Scientist: We have a nanobody and its target, a restriction endonuclease type II-like domain-containing protein from Micromonosporaceae.

Target: MTDFQRAVHRRLTAAGLRAVPQFRIGNFKVDFMIATPDGRRLAVECDGDSYHGAEAFAHDLRRQAILERVGNCVFVRLRASVFHRDPDAAMRPVWERAEELGLIVTSRADT

Starting nanobody: QVQLQESGGGLVQPGGSLRLSCAASGTTVSNWLMGWYRQAPGKERELVASIWSKGRTNYAESVEGRFTISRDNVKNTLYLQMNSLKPEDTAMYYCRDMIKESWGQGTQVTVSS

Computed backbone of the complex, before any changes:
């Protein structure tokens, strides 16, 4: 896990959200997956600040569409530069989607 | 700086009620996620109830139907109404801003005859 991924994971855990790192859906992996008992999921991707070429970008869009359909998940992408500048602001979409999806917080405090 | 100050704990008989309060400063009780935790002797600290910014609540199974989390945005205070208390509810109760990762000092609740 990168330092960026570790920082995001710590914040998810502190909020009581059980995030499974490197979650597999078929041949694809997402950085973090958070599920509810009713099967709806939140996928969180920790992206670097660049995409190289139109082919890589098109691949990422197709990958996300497949994961959303097959994994029954809502996708949130975080950019490293945005997170390092203002981690609270960068995490807002994560909290918004978590509330909308009704994600269940765990009963254990994390340190 | 976030400060959270709990009050309202005490000694109560089984079946009784208590209302815990958590006065907040440096944050708002309508921030993304606020919660009440408890820690019984010899056990790990556990989440009892949580409330999201738009009012959605979540409860531990052991307290569902007996405890109610709420807040007063004007007083900037978080509450935990505890009814039908059992000896198993005996613990130190903590208020937490779960996004800013801030803890209160705790208030003791003891349920004993």
């Amino acid at each position: 896990m990168t330092d960026f991924q570790r920082a995001v994971h710590r914040r998810l855990t502190a909020a009581g959200l059980r995030a499974v790192p490197q979650f597999r859906i078929g041949n694809f992996k997402v950085d973090f997956m958070i599920a509810t008992p009713d099967g709806r999921r939140l996928a969180v991707e920790c992206d670097g600040d660049s995409y190289h070429g139109a082919e890589a970008f098109a691949h990422d869009l197709r990958r996300q569409a497949i994961l959303e359909r097959v994994g029954n998940c809502v996708f949130v992408r975080l950019r490293a530069s945005v997170f390092h500048r203002d981690p609270d602001a960068a995490m807002r979409p994560v909290w918004e989607r978590a509330e909308e999806l009704g994600l269940i917080v765990t009963s254990r405090a994390d340190t | 700086q976030v400060q959270l100050q709990e009050s309202g704990g005490g000694l109560v008989q089984p079946g009784g009620s208590l209302r815990l309060s958590c006065a907040a400063s440096g944050t708002t009780v309508s921030n993304w996620l606020m919660g009440w935790y408890r820690q019984a002797p010899g056990k790990e600290r556990e989440l009892v109830a949580s409330i999201w910014s738009k009012g959605r609540t979540n409860y531990a199974e052991s307290v569902e139907g007996r405890f109610t989390i709420s807040r007063d945005n004007v007083k900037n205070t978080l509450y935990l109404q505890m009814n039908s208390l059992k000896p198993e509810d005996t613990a130190m109760y903590y208020c937490r801003d779960m996004i800013k990762e801030s803890w209160g000092q705790g208030t003791q609740v003891t349920v004993s005859s």

How does it sit?

Colleague: CDR1 and CDR2 lie against the target helix bearing W95 and E99, CDR3 reaches target R10, A14 and A15, and the framework meets the target's tail. Numbering runs sequentially along each chain, without an antibody scheme. All structures and binding outcomes here are computed predictions, not measurements.

Scientist: The first trial makes the binder edits L33Q, K54R and I99P. L33 grazes target A15 and V105, K54 contacts target E99, including a backbone hydrogen bond, and I99 rests on target W95. What happens?

Colleague: Computed binding drops sharply, and no reliable pose emerges. Proline may distort CDR3, but the three effects can't be separated.

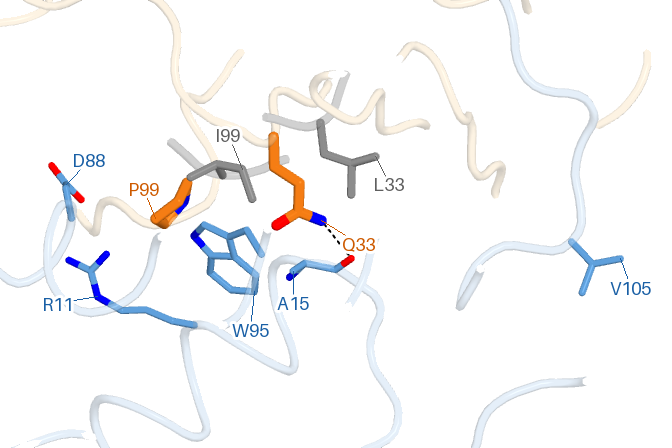
I99P and L33Q near target A15, W95 and V105, with old side chains gray, new ones orange and target residues blue. Dashes in these pictures mark polar contacts in a single prediction; the description keeps to bonds found in a majority of the models.

Scientist: What about W32P alone? In CDR1, W32 lies against target R92, W95 and E96.

Colleague: It is expected to hurt, and the binder's placement becomes uncertain. This design may miss the broad aromatic surface.

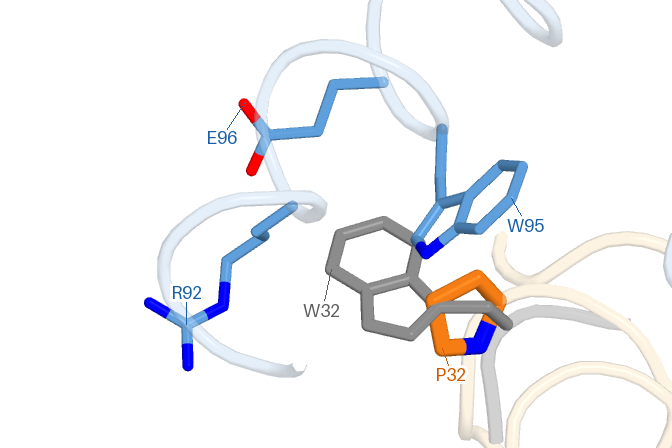
W32P beside target R92, W95 and E96.

Scientist: Next come L33H, I99E and E101T. L33 brushes target A15 and V105, I99 meets target W95, and E101 forms a salt bridge with target R10 while touching A14.

Colleague: The calculation strongly disfavors them and gives no dependable pose. Putting a charge against tryptophan and removing a salt bridge could both contribute.

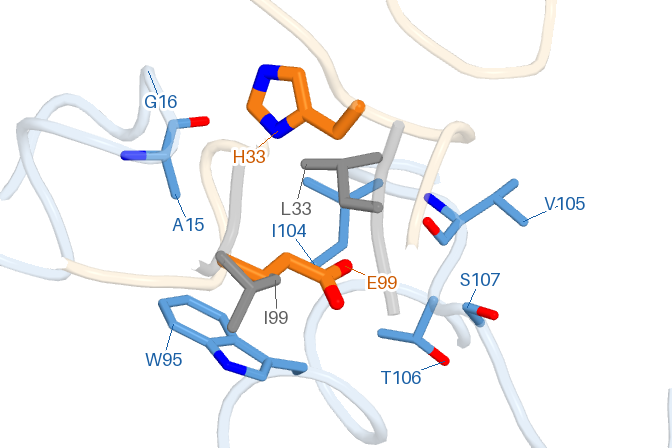
I99E and L33H near target A15, W95 and V105.

Scientist: And L33M, W52Y and R56Y? Besides L33's light contacts, this involves CDR2, where W52 touches target W95, A98 and E99, and R56 touches target G102.

Colleague: They are predicted to destabilize the complex greatly, so the start remains the current lead. Without a trustworthy pose, I can only suggest that tyrosine covers less of this patch than tryptophan.

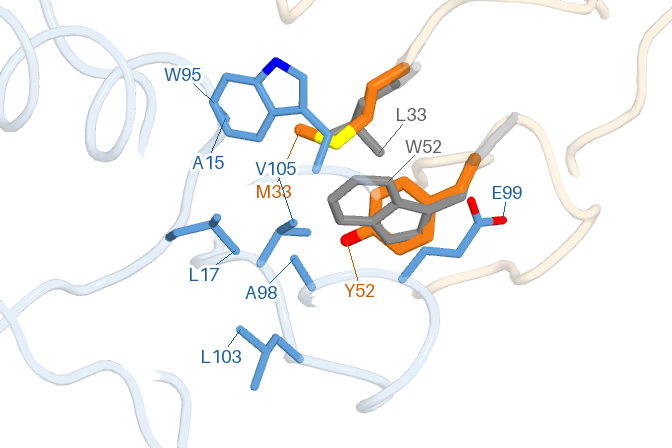
W52Y and L33M overlaid on the earlier pose, near target A15, W95, A98 and E99.

Scientist: How does M98N fare? In CDR3, M98 leans on target A15.

Colleague: Computed binding rises sharply, making this the current lead. N98 still touches target A15 and adds a hydrogen bond to its backbone, while binder L33 settles against target V105. The short amide probably satisfies a backbone group that methionine cannot.

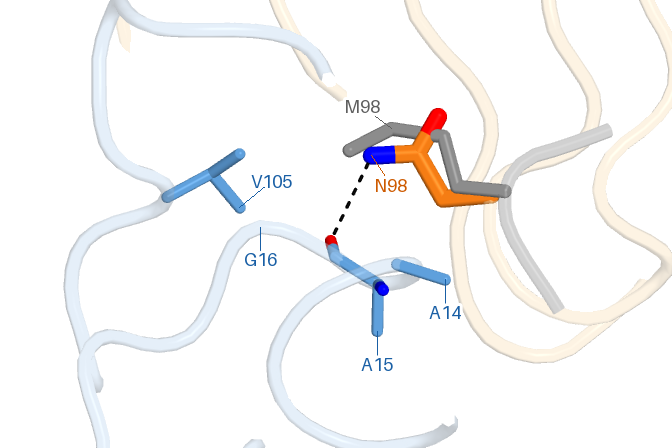
M98N beside target A14, A15 and G16.

Scientist: Keeping N98, we have S53M, K54R and G55S. S53 hydrogen-bonds to target E99 through side chain and backbone, K54 rests on it with a backbone bond, and G55 skims it.

Colleague: Computed binding is essentially unchanged, and the edits aren't kept. M53 retains only the backbone bond, while R54 adds salt bridges to target E96 and E100. Gains and losses may cancel, or these contacts may be worth little.

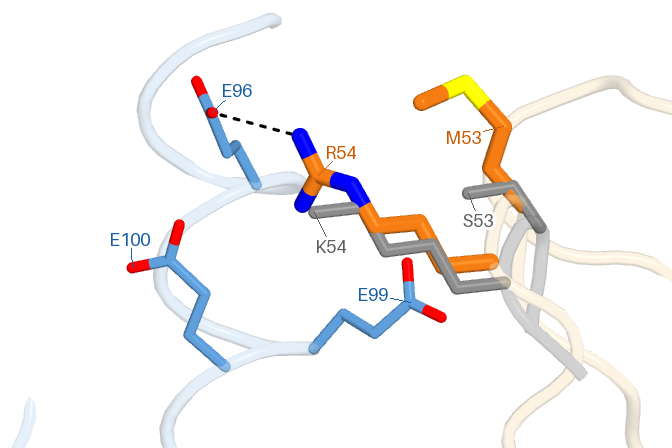
K54R and S53M beside target E96, E99 and E100.

Scientist: What of S50L, W52Y and G55R? S50 just reaches target V105, W52 now contacts target A98, E99 and V105, and G55 skims target E99.

Colleague: They are expected to hurt badly, with no convincing placement. Larger residues at two small positions might crowd CDR2, though W52Y could also be responsible.

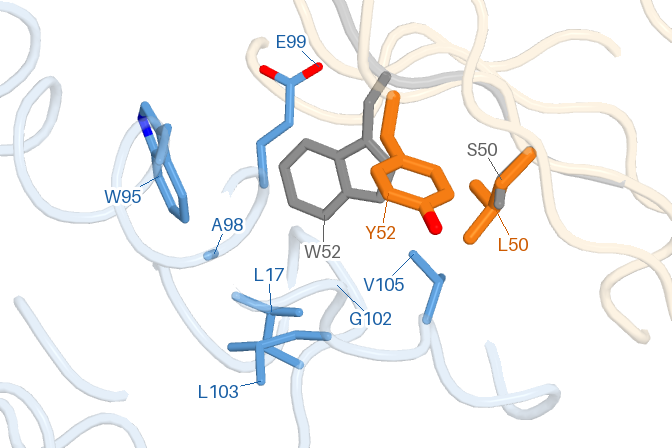
W52Y and S50L overlaid on the earlier pose, near target A98, E99 and V105.

Scientist: Then W32P, S53R and K54R. W32 covers target R92, W95 and E96, while S53 and K54 hydrogen-bond to target E99.

Colleague: This set is predicted to stabilize the complex, and all three join N98 in the current lead. P32 touches only target W95. Binder residues 53 through 56 now all make backbone hydrogen bonds to target E99, and W52 reaches target L17. CDR2 may seat better, with arginines suiting the acidic helix. Proline was disfavored alone in the starting design, so context may matter, but no single edit earns the credit.

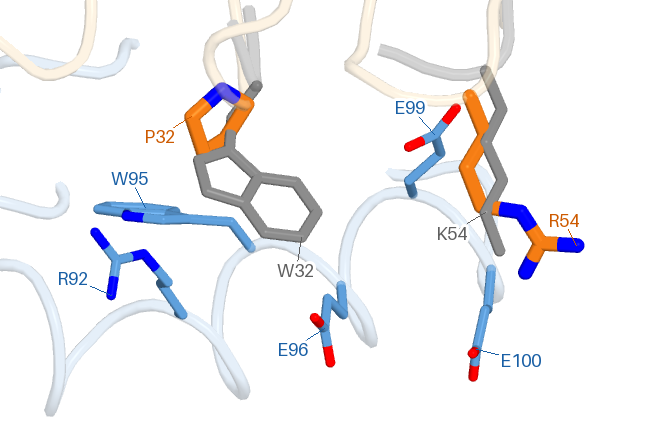
W32P and K54R near target R92, W95, E96 and E99.

Scientist: From there, what about R96Q, I99V and E101D in CDR3? R96 bonds to the backbone of target A14, I99 meets target W95, and E101 pairs with target R10 and touches A14.

Colleague: Computed binding falls steeply, and the pose is unresolved. Each side chain shortens, so even similar chemistry may fail to reach its partner.

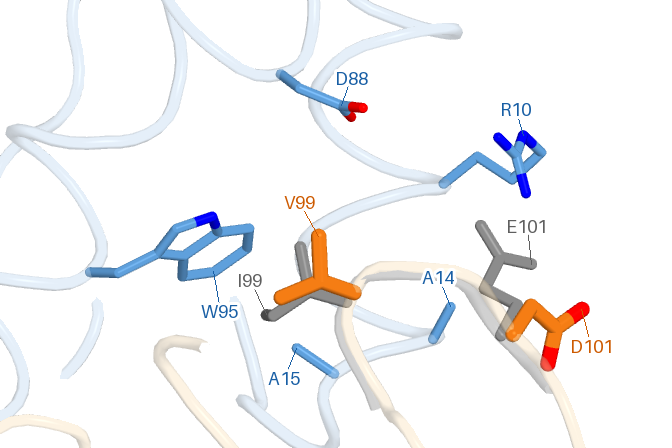
E101D and I99V overlaid on the earlier pose, near target R10, A14 and W95.

Scientist: And S50G, G55S and I99L? S50 grazes target V105, G55 has its backbone bond to target E99, and I99 sits against target W95.

Colleague: The calculation heavily disfavors them. There is no reliable geometry to explain why, though adding one glycine and removing another could alter CDR2's shape.

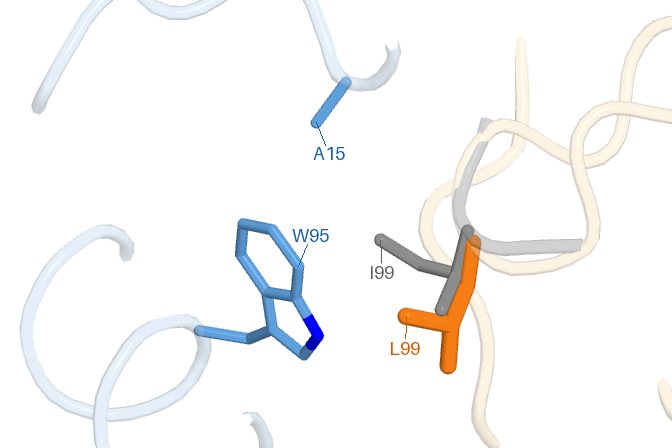
I99L overlaid on the earlier pose, near target A15 and W95.

Scientist: Take R56L alone. R56 lies against target E99 and G102, bonds to E99 through its backbone, and hydrogen-bonds to the backbone of target L103.

Colleague: Computed binding goes down. Leucine preserves everything except the bond to target L103, which suggests that arginine's polar tip is useful there.

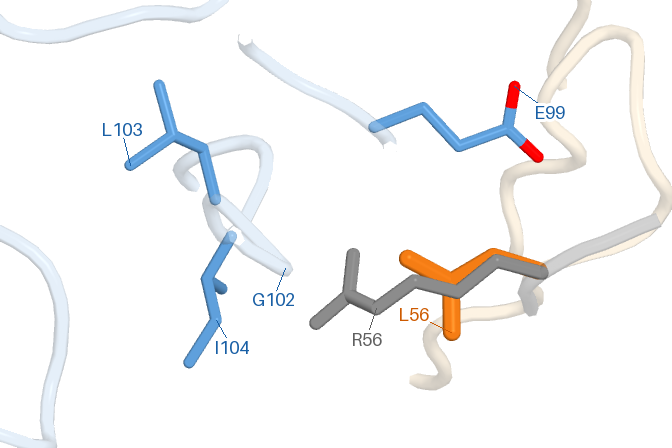
R56L beside target E99, G102 and L103.

Scientist: How about S50R, W52Y and R56Y? S50 brushes target V105, W52 nestles among target L17, W95, A98, E99 and V105, and R56 spans target E99, G102 and L103.

Colleague: A large destabilization is predicted, without a credible pose. Every set containing W52Y fares poorly, consistent with a need for the larger ring, but that edit never appears alone.

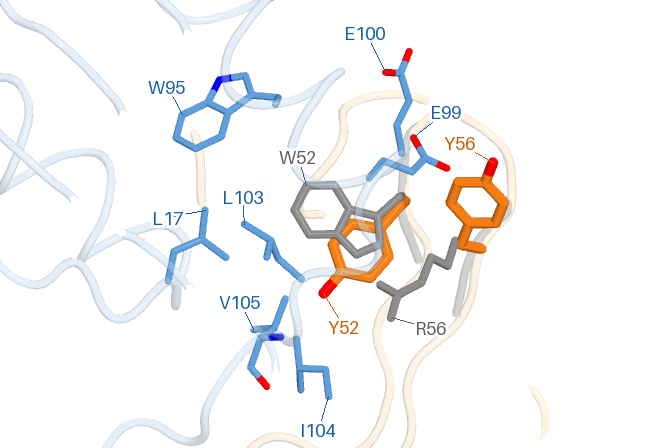
W52Y and R56Y overlaid on the earlier pose, near target L17, W95, E99 and L103.

Scientist: What does N58G do? In CDR2, N58 makes only glancing contact with target L103, I104 and V105.

Colleague: It is expected to hurt severely, and the binder can't be placed with confidence. Such faint contacts don't explain that. Glycine might loosen the strand supporting CDR2.

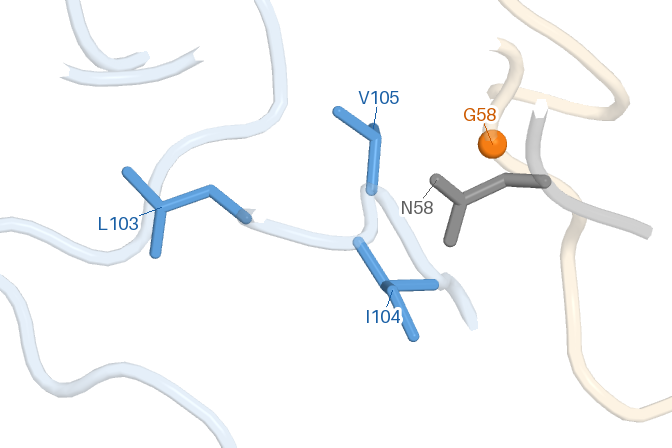
N58G beside target L103, I104 and V105.

Scientist: And N98M, restoring methionine? N98 touches target A15 and bonds to its backbone.

Colleague: Computed binding drops a long way. M98 keeps the contact but loses the hydrogen bond, supporting the inference that this bond matters.

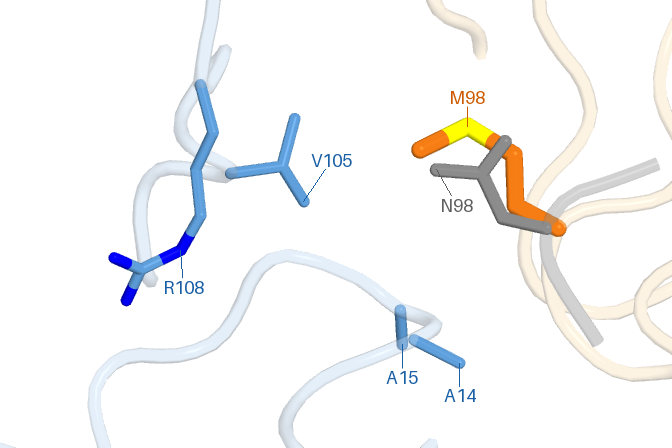
N98M near target A14, A15 and V105.

Scientist: Consider R53S, R56K and N98F. R53 has a backbone bond to target E99, R56 engages target E99, G102 and L103, and N98 bonds to target A15.

Colleague: These are strongly disfavored by the calculation, leaving the pose uncertain. Phenylalanine cannot replace asparagine's side-chain hydrogen bond, a plausible cause, although the other edits may contribute.

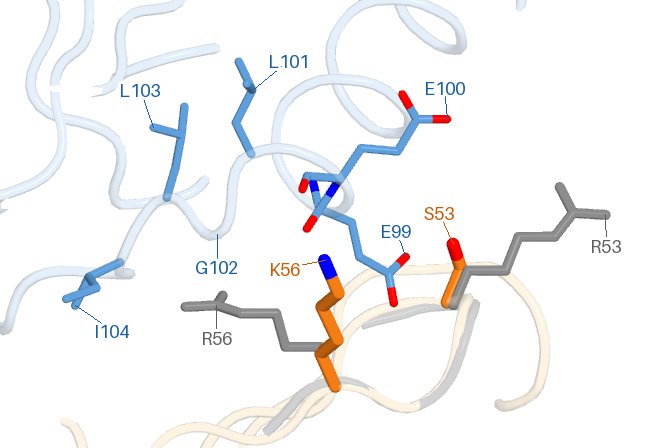
R56K and R53S overlaid on the earlier pose, near target E99, G102 and L103.

Scientist: What about R56M, I99L and K100R? R56 has those same contacts, I99 rests on target W95, and K100 in CDR3 forms a salt bridge with target D88.

Colleague: They are predicted to destabilize the complex greatly. M56 loses the bond to target L103, and R100 scarcely reaches target D88. L99 touches target W95 and A15, while binder N98 no longer nestles against A15. Lost polar contacts and a shifted CDR3 may share the blame.

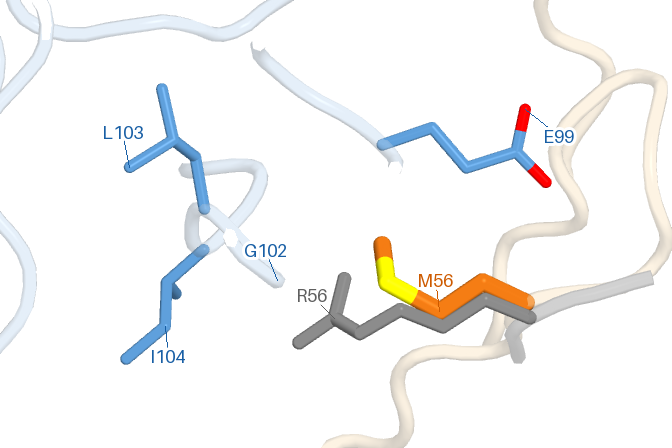
R56M beside target E99, G102 and L103.

Scientist: Which design comes out best overall?

Colleague: The one carrying W32P, S53R, K54R and M98N. Its computed binding is far above the start's, and its modeled interface is moderately confident.

Final nanobody: QVQLQESGGGLVQPGGSLRLSCAASGTTVSNPLMGWYRQAPGKERELVASIWRRGRTNYAESVEGRFTISRDNVKNTLYLQMNSLKPEDTAMYYCRDNIKESWGQGTQVTVSS

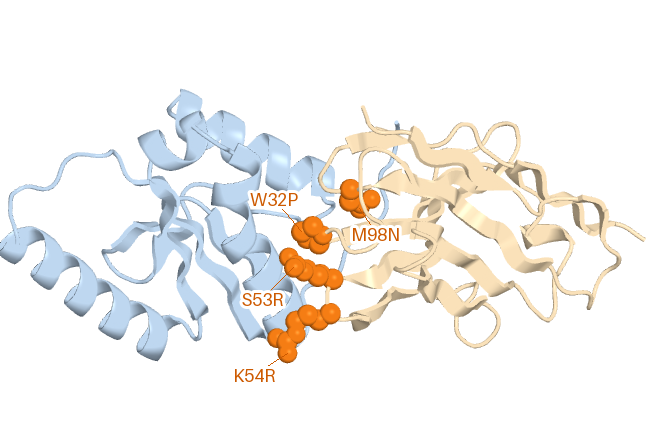
The final complex, with the target pale blue, the binder pale orange and side chains differing from the start as orange spheres.

Scientist: So what does this target want from a binder?

Colleague: The predictions favor polar side chains that reach the target's backbone. Single edits give the clearest evidence: asparagine at binder 98 for target A15, and arginine at binder 56 for target L103. The favored design also holds target E99 with the backbone of binder 53 through 56, with P32, R53 and R54 supported only as a group.

Less directly, they favor a large aromatic at binder 52 among target L17, W95, A98 and V105, and isoleucine at binder 99 against target W95. Around these, the long charged binder residues R96, K100 and E101 reach target A14, D88 and R10, respectively.

They argue against glycine at binder 58 and hydrophobic replacements at 56 or 98. Combined edits also suggest caution about shortening CDR3's contact residues or replacing binder L33, S50, W52 or I99. Extra salt bridges do not guarantee better computed binding, and a residue with faint contacts is not necessarily free to change.